Substitutions in a nanobody designed against UPF0225 protein SAV_6631

The target was UPF0225 protein SAV_6631: MSKSRRTRSTSRPTSRPQPASCPCGLPEVYEACCGRFHSGAADAPTAALLMRSRYCAFVRRDEAYLLRTWHPRTRPAEVDFDPRMRWTGLEILGTTEGSAFHSAGTVTFRASYRGGALQERSRFERIGGAWVYVDGEFFE

The starting nanobody, numbered sequentially along its chain, was: QLQLVESGGGLVQAGGSMRLSCAASRNIRTYLMGWHRQAPGKQRELVAKIYVVGTDYADSVKGRFTISRDNTKNTVYLQMNSLKVEDTAVYYCAALESGLWFGYWGQGTQVTVSS

Backbone model:
Amino acid sequence: MSKSRRTRSTSRPTSRPQPASCPCGLPEVYEACCGRFHSGAADAPTAALLMRSRYCAFVRRDEAYLLRTWHPRTRPAEVDFDPRMRWTGLEILGTTEGSAFHSAGTVTFRASYRGGALQERSRFERIGGAWVYVDGEFFE
Amino acid sequence: QLQLVESGGGLVQAGGSMRLSCAASRNIRTYLMGWHRQAPGKQRELVAKIYVVGTDYADSVKGRFTISRDNTKNTVYLQMNSLKVEDTAVYYCAALESGLWFGYWGQGTQVTVSS
């Protein structure tokens, strides 16, 4: 007896795509990581987490977050995002102070982008209980 | 807005030397300054960077090129020695602003190395 030809089509993937981890380099998804700070649901509790959240704001081109987390003395009038910049990673290299128990601190990091990388030591201060960025210096 | 103007390019024979200059419109202390180049049909590539302390070079130019700066003149230089035909390119001065991470570029200056 000849077999009838049957074609089976599976229109469903075998697994759901995994959400990408936060651009800041921590393993959580964005919404559970830097997204909490960007939405205003929480403040970054340390200078290092503020630094990660600001890097992520550059990746996502979130001007409002960058300006509200910038020290008033050094805050620019606006943030123009470089259309050629393609961020590819962040590595924290070290910190001085900047814990939940400090009012100032520094974060040293390497931020990678298509075609290069920068290394910066950034200064942070607490104003009204919230960490803000002051300024930074590039180093070799 | 930071403006960068390159000068010093031109035609030079292989084995020769040339110095490029990049005049900035304001103080450059808060910028990561560098030189890039783009040969016809190629992608733009980093040549050299200069920090407050220290410099970095592409492997293809190490030992032949020297980046330097004069902060009193807001000027960055690229001294190019032992030039090769493959160094032929448009050379661009570049500056990356601390804090804002915005890149500024000059219009470029042509360097042509003839054999």

All structures and effects on binding described here were predicted by computation, not measured.

The first mutant carried Trp101Arg in CDR3, and its predicted binding deteriorated sharply. The tryptophan had sat among target residues Met51, Phe58, Trp87, Phe109 and Leu118 and hydrogen-bonded to target Glu120. Arginine lay against target Phe58, Val79 and Asp80 in a shifted pose, and binder Leu100 lost its contacts with target Trp70, Pro76 and Val79. A flexible, charged side chain was probably a poor substitute for a broad ring in this largely hydrophobic pocket.

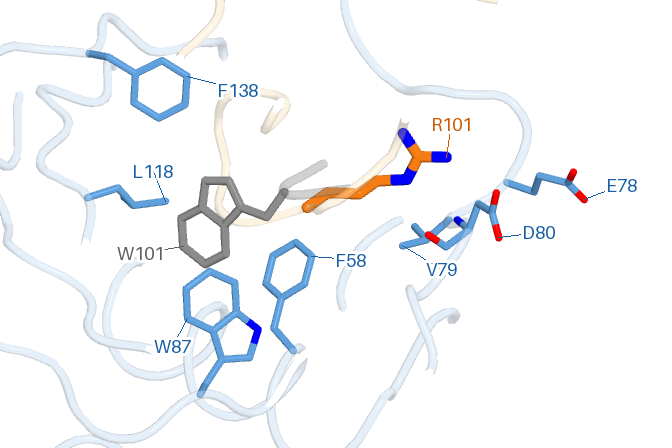
Trp101Arg, with the old side chain in gray, the new one in orange, and target residues including Phe58, Trp87 and Leu118 in blue. These views use one predicted model apiece and draw its polar contacts as dashes; the text goes by what most predictions agree on, which may be fewer bonds.

The CDR2 mutant Lys49Arg + Val53Thr was predicted to bind more strongly than the starting design and became the template, the best design so far and the basis for further substitutions. Lys49 had only grazed target Ala117, whereas arginine hydrogen-bonded to its backbone. Val53 had brushed target Glu140, and threonine made no lasting contact. The new hydrogen bond was a plausible source of the gain, but neither substitution was tested alone.

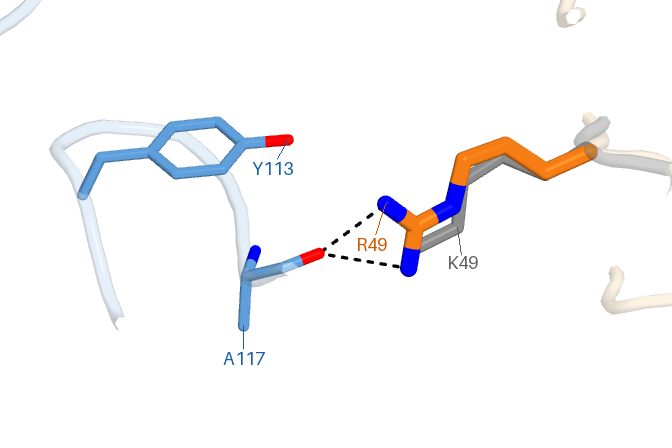
Lys49Arg beside target Tyr113 and Ala117.

The CDR3 mutant Glu97Gln was a far weaker predicted binder than the template. Both glutamate and glutamine made only marginal contact with target Phe138. The substitution removed a negative charge with little change in shape, and the contacts did not explain the large loss.

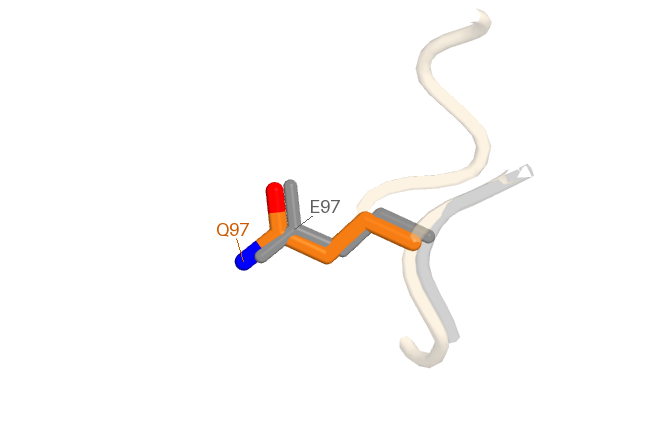
Glu97Gln, with no target residue near enough to be drawn.

Against the target, the CDR3 mutant Ser98Ile performed better in the predictions and became the new template. Serine had touched target Phe138 and hydrogen-bonded to the backbone of target Gly136. Isoleucine gave up that bond but rested against target Glu120, Gly136, Glu137 and Phe138. The wider contact of its branched, nonpolar side chain apparently outweighed the lost bond.

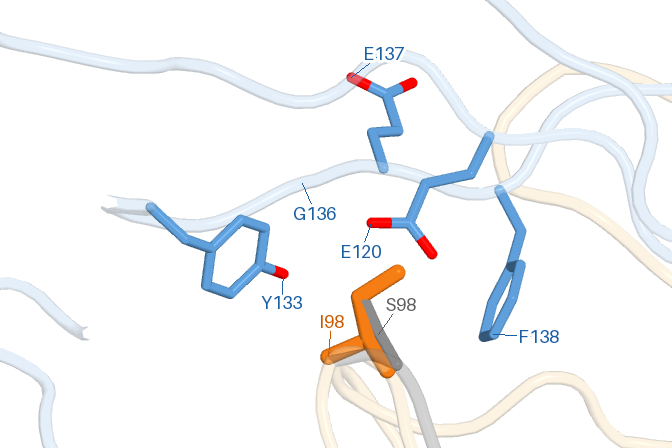
Ser98Ile with target Glu120, Tyr133 and Gly136 to Phe138.

For Asp56Arg + Trp101Tyr, in CDR2 and CDR3, the computed verdict was much worse binding. Arg56 formed a salt bridge with target Glu140, which aspartate had scarcely reached. Tyr101 touched target Phe58 and Val79 and bonded to the backbone of target Glu78, but lost the tryptophan's other pocket contacts and its bond to target Glu120. Binder Tyr51 also left target Phe139 and Glu140. Poorer filling of the pocket would agree with the Trp101Arg result, although Arg56 may have contributed.

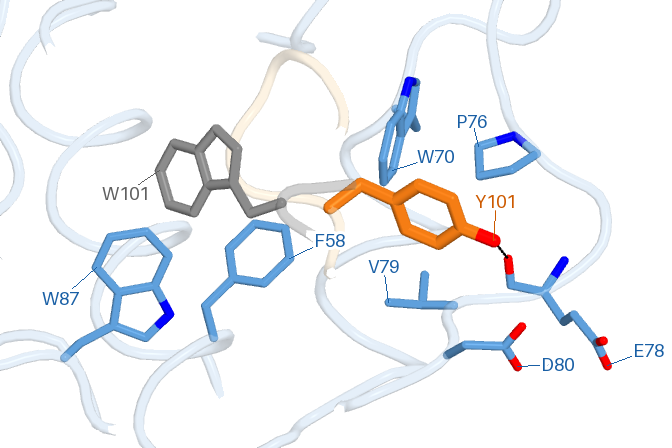
Trp101Tyr with target residues including Phe58, Glu78, Val79 and Trp87.

Following Tyr31Phe + Ile98Pro, in CDR1 and CDR3, predicted binding was greatly reduced. Position 31 went from no stable contact to a faint one with target Phe138. Proline stayed against target Gly136 to Phe138 but no longer reached Glu120. The backbone of binder Gly99 gained hydrogen bonds to target Glu120 and Tyr133, while binder Arg49 lost those it made in the template to target Tyr113 and Ala117. Proline may have constrained the loop unfavorably, but its effect was not isolated.

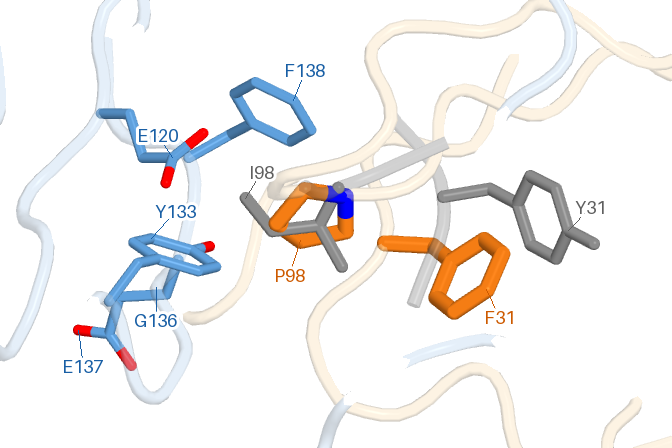
Tyr31Phe + Ile98Pro with target Glu120, Tyr133 and Gly136 to Phe138.

With Tyr51His in CDR2, modelled binding deteriorated. Tyrosine had stretched along target Phe138, Phe139 and Glu140, whereas the smaller histidine reached only Phe138. The hydrogen bond from binder Arg49 to target Tyr113 also disappeared, and either loss could have mattered.

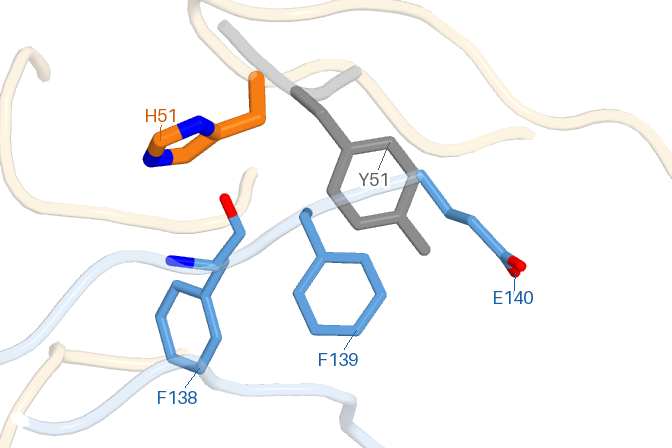
Tyr51His beside target Phe138, Phe139 and Glu140.

The Tyr51Trp mutant was predicted to bind less strongly than the template. Tryptophan kept the contacts with target Phe138, Phe139 and Glu140, but binder Arg49 again lost its bond to target Tyr113, and binder Leu96 parted from target Phe138. Since both a smaller and a larger ring fared worse, tyrosine seemed to fit best with the surrounding contacts.

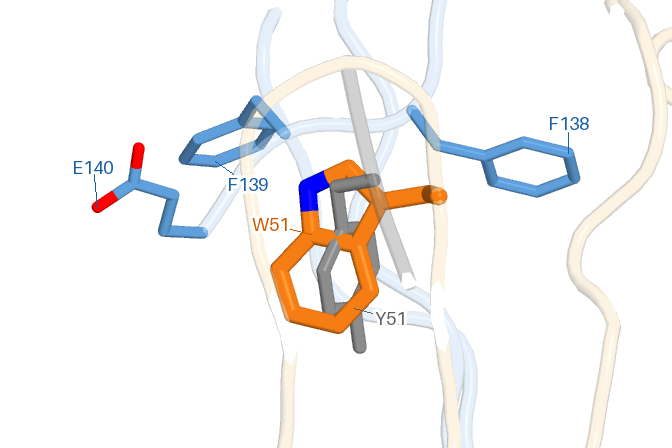
Tyr51Trp beside target Phe138, Phe139 and Glu140.

The CDR3 mutant Ile98Ser + Gly103Phe was little different from the template in predicted binding. Serine restored the bond to the backbone of target Gly136 at the expense of isoleucine's wider contact, and binder Arg49 lost its bond to target Tyr113. Phe103 retained glycine's backbone hydrogen bond to target Asp82 and added contact with target Met85 and Tyr113. Because serine had already fared worse than isoleucine at position 98, the new hydrophobic contact probably offset the reversion. The template was kept.

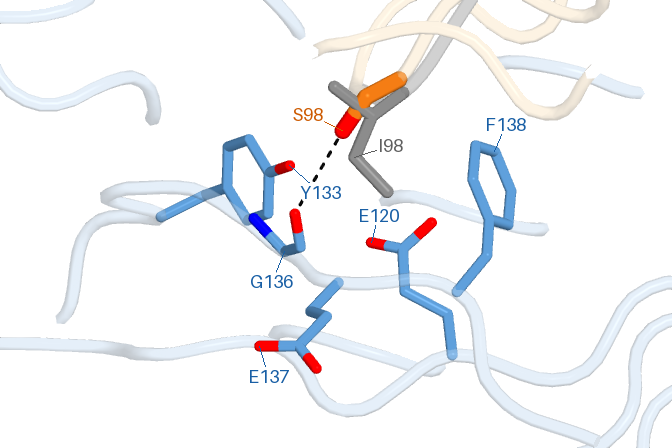
Ile98Ser with target Glu120, Tyr133 and Gly136 to Phe138.

The CDR2 mutant Arg49Lys + Val52Asp performed far worse than the template in the predictions. It could not be placed reliably on the target, so its contacts were unknown. In the template, Arg49 had bonded to target Tyr113 and Ala117, and Val52 had lightly touched target Glu137. Lysine had been tolerated in the starting design, so repulsion between Asp52 and that glutamate was a possible but untested explanation.

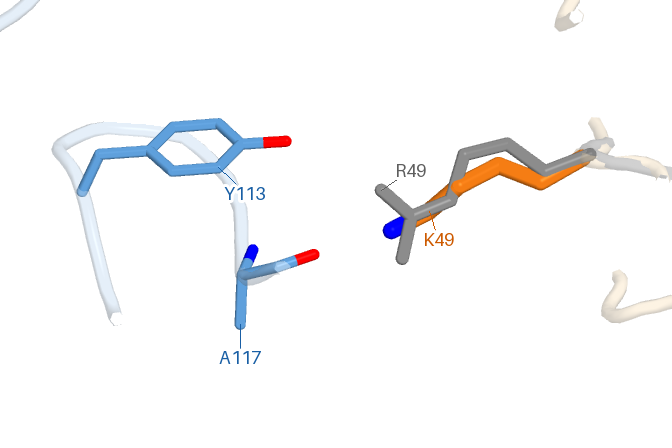
Arg49Lys laid onto the template's pose, with target Tyr113 and Ala117.

For Ile98Ser + Phe102Arg, both in CDR3, the computed verdict was worse binding. Phe102 had lain along target Asp80, Phe81, Asp82 and Pro83. Arginine engaged only Asp80, forming a salt bridge and a hydrogen bond to its backbone. Ser98 again traded isoleucine's wider contact for a bond to target Gly136. That reversion could itself have explained the decline, and the new salt bridge evidently did not make up for it.

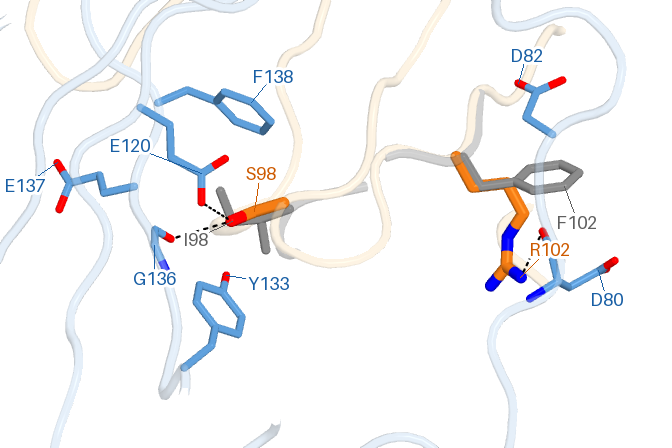
Ile98Ser + Phe102Arg with target residues including Asp80, Asp82, Gly136 and Phe138.

Following Phe102Ile alone, predicted binding was reduced. Isoleucine touched target Asp80 but not Phe81, Asp82 or Pro83, although the backbone of binder Gly103 gained a hydrogen bond to target Arg84. Hydrophobicity alone thus appeared insufficient, and the flat phenyl ring probably covered this target loop better than a shorter, branched side chain.

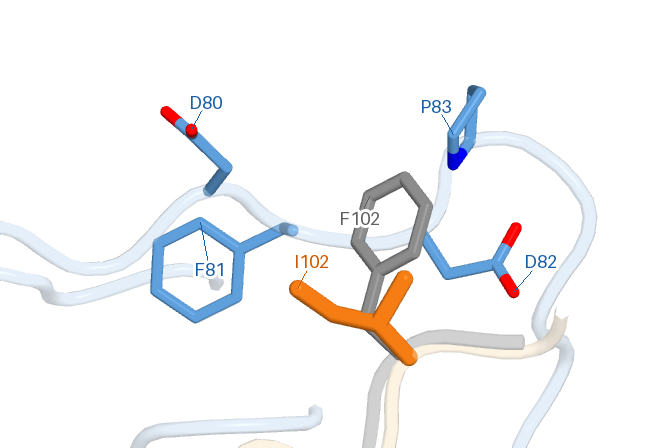
Phe102Ile beside target Asp80, Phe81, Asp82 and Pro83.

With Val52Trp + Glu97Ala, in CDR2 and CDR3, modelled binding deteriorated. Trp52 made fuller contact with target Glu137 than valine had, while Ala97, like glutamate, only skimmed target Phe138. Binder Ile98 lost its contacts with target Glu120 and Glu137. The bulky tryptophan may have displaced it, but replacing Glu97 had been costly before, and the two effects could not be separated.

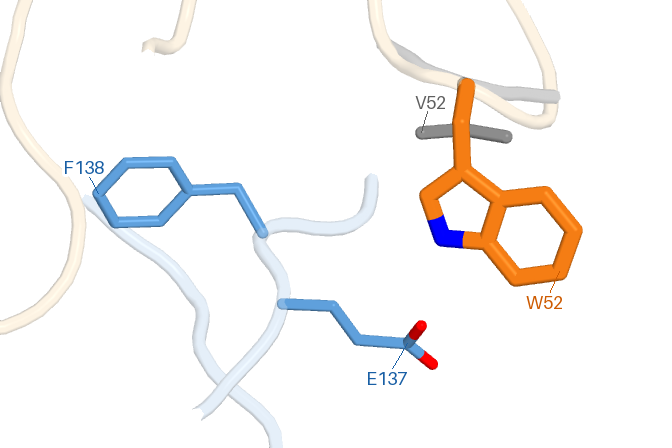
Val52Trp beside target Glu137 and Phe138.

The mutant Arg49Phe + Gly103Leu, in CDR2 and CDR3, was predicted to bind more strongly than the template and replaced it. Phe49 gave up arginine's bonds to target Tyr113 and Ala117 and made no persistent contact. Leu103 kept the backbone bond to target Asp82 and reached target Met85 and Tyr113, as Phe103 had. The pose also shifted: in CDR1, Arg29 formed a backbone-to-backbone hydrogen bond with target Phe139, and Thr30 met target Phe138, from which binder Leu32 and Tyr51 withdrew. Both the Leu103 contacts and the new pose may have helped, but neither substitution could be credited alone.

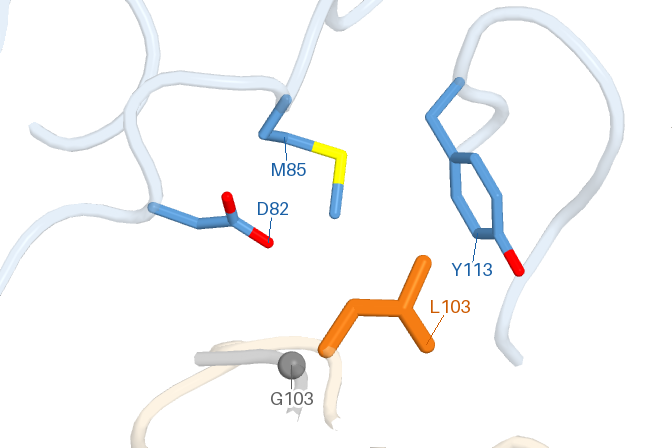
Gly103Leu with target Asp82, Met85 and Tyr113.

The CDR3 mutant Gly99Leu was a far weaker predicted binder than the new template. The glycine backbone had hydrogen-bonded to target Glu120, and with leucine no dependable bound arrangement emerged. The loop may have had no room for a side chain here, or may have needed a backbone shape that only glycine adopts readily.

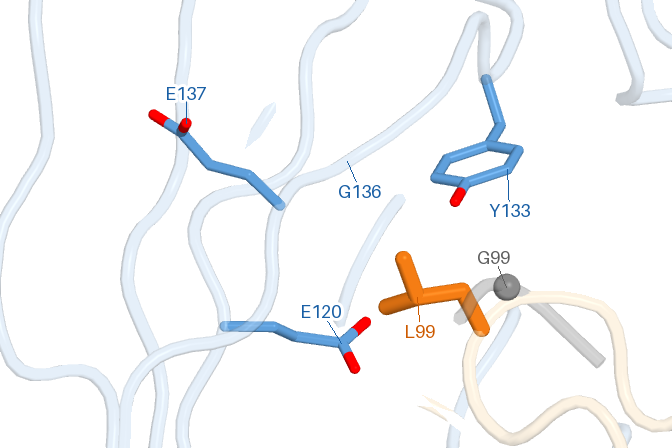
Gly99Leu with target Glu120, Tyr133, Gly136 and Glu137.

Against the target, Tyr51Thr + Ile98Pro, in CDR2 and CDR3, was predicted to perform far worse than the template. In the template's pose, Tyr51 had lain along target Ala117, Leu118 and Gln119 and bonded to the Ala117 backbone. Threonine instead touched target Phe139, and Pro98 again failed to reach target Glu120. The binder shifted, and its Arg29 exchanged the backbone bond with target Phe139 for a salt bridge with target Glu137. Both substitutions removed contacts, so either or both could have caused the loss.

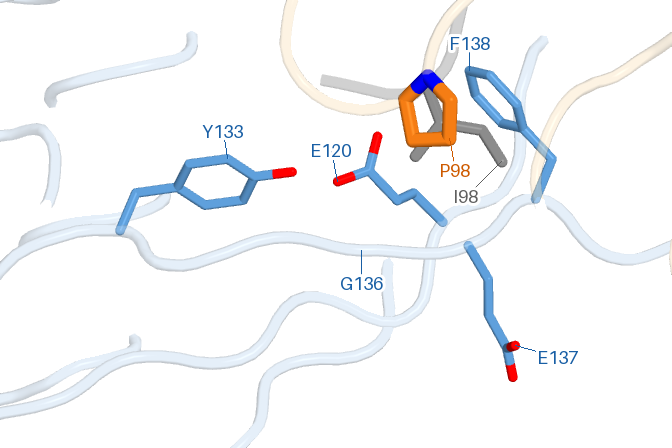
Ile98Pro with target Glu120, Tyr133 and Gly136 to Phe138.

The best design overall therefore differed from the start by Lys49Phe + Val53Thr + Ser98Ile + Gly103Leu. It was predicted to bind far better than the starting nanobody, and its interface was modelled with confidence.

Its sequence was: QLQLVESGGGLVQAGGSMRLSCAASRNIRTYLMGWHRQAPGKQRELVAFIYVTGTDYADSVKGRFTISRDNTKNTVYLQMNSLKVEDTAVYYCAALEIGLWFLYWGQGTQVTVSS

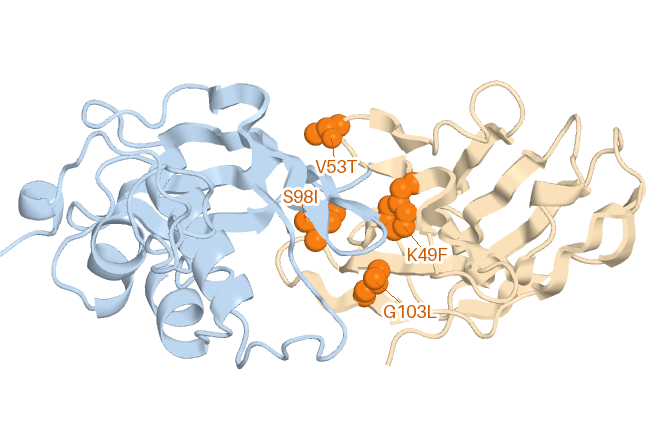
The final complex, with the target in pale blue, the binder in pale orange, and side chains that differ from the start as orange spheres.

Overall, the predictions favored a largely hydrophobic CDR3 secured by hydrogen bonds to target Glu120 and Asp82. At its center, Trp101 filled the pocket lined by target Tyr55, Phe58, Trp87, Phe109 and Leu118, flanked by Leu100 against target Trp70 and Pro76 and by the aromatic Phe102 along target Asp80 to Pro83. Position 98 favored a branched, nonpolar isoleucine and position 99 glycine, while position 103 appeared to benefit from a sizeable hydrophobic side chain reaching target Met85 and Tyr113. Outside CDR3, tyrosine was preferred at position 51, and the best design held the target's C-terminal Phe138 and Phe139 with CDR1 and CDR2.

The predictions disfavored arginine at binder position 101, leucine at 99, isoleucine at 102, histidine or tryptophan at 51 and, for unexplained reasons, glutamine at 97. Pro98, Asp52 and Tyr101 also looked best avoided, although each appeared only alongside another substitution. New salt bridges did not rescue mutants that gave up hydrophobic contact, so the predictions favored keeping the aromatic core of CDR3 and extending nonpolar contact on either side of it.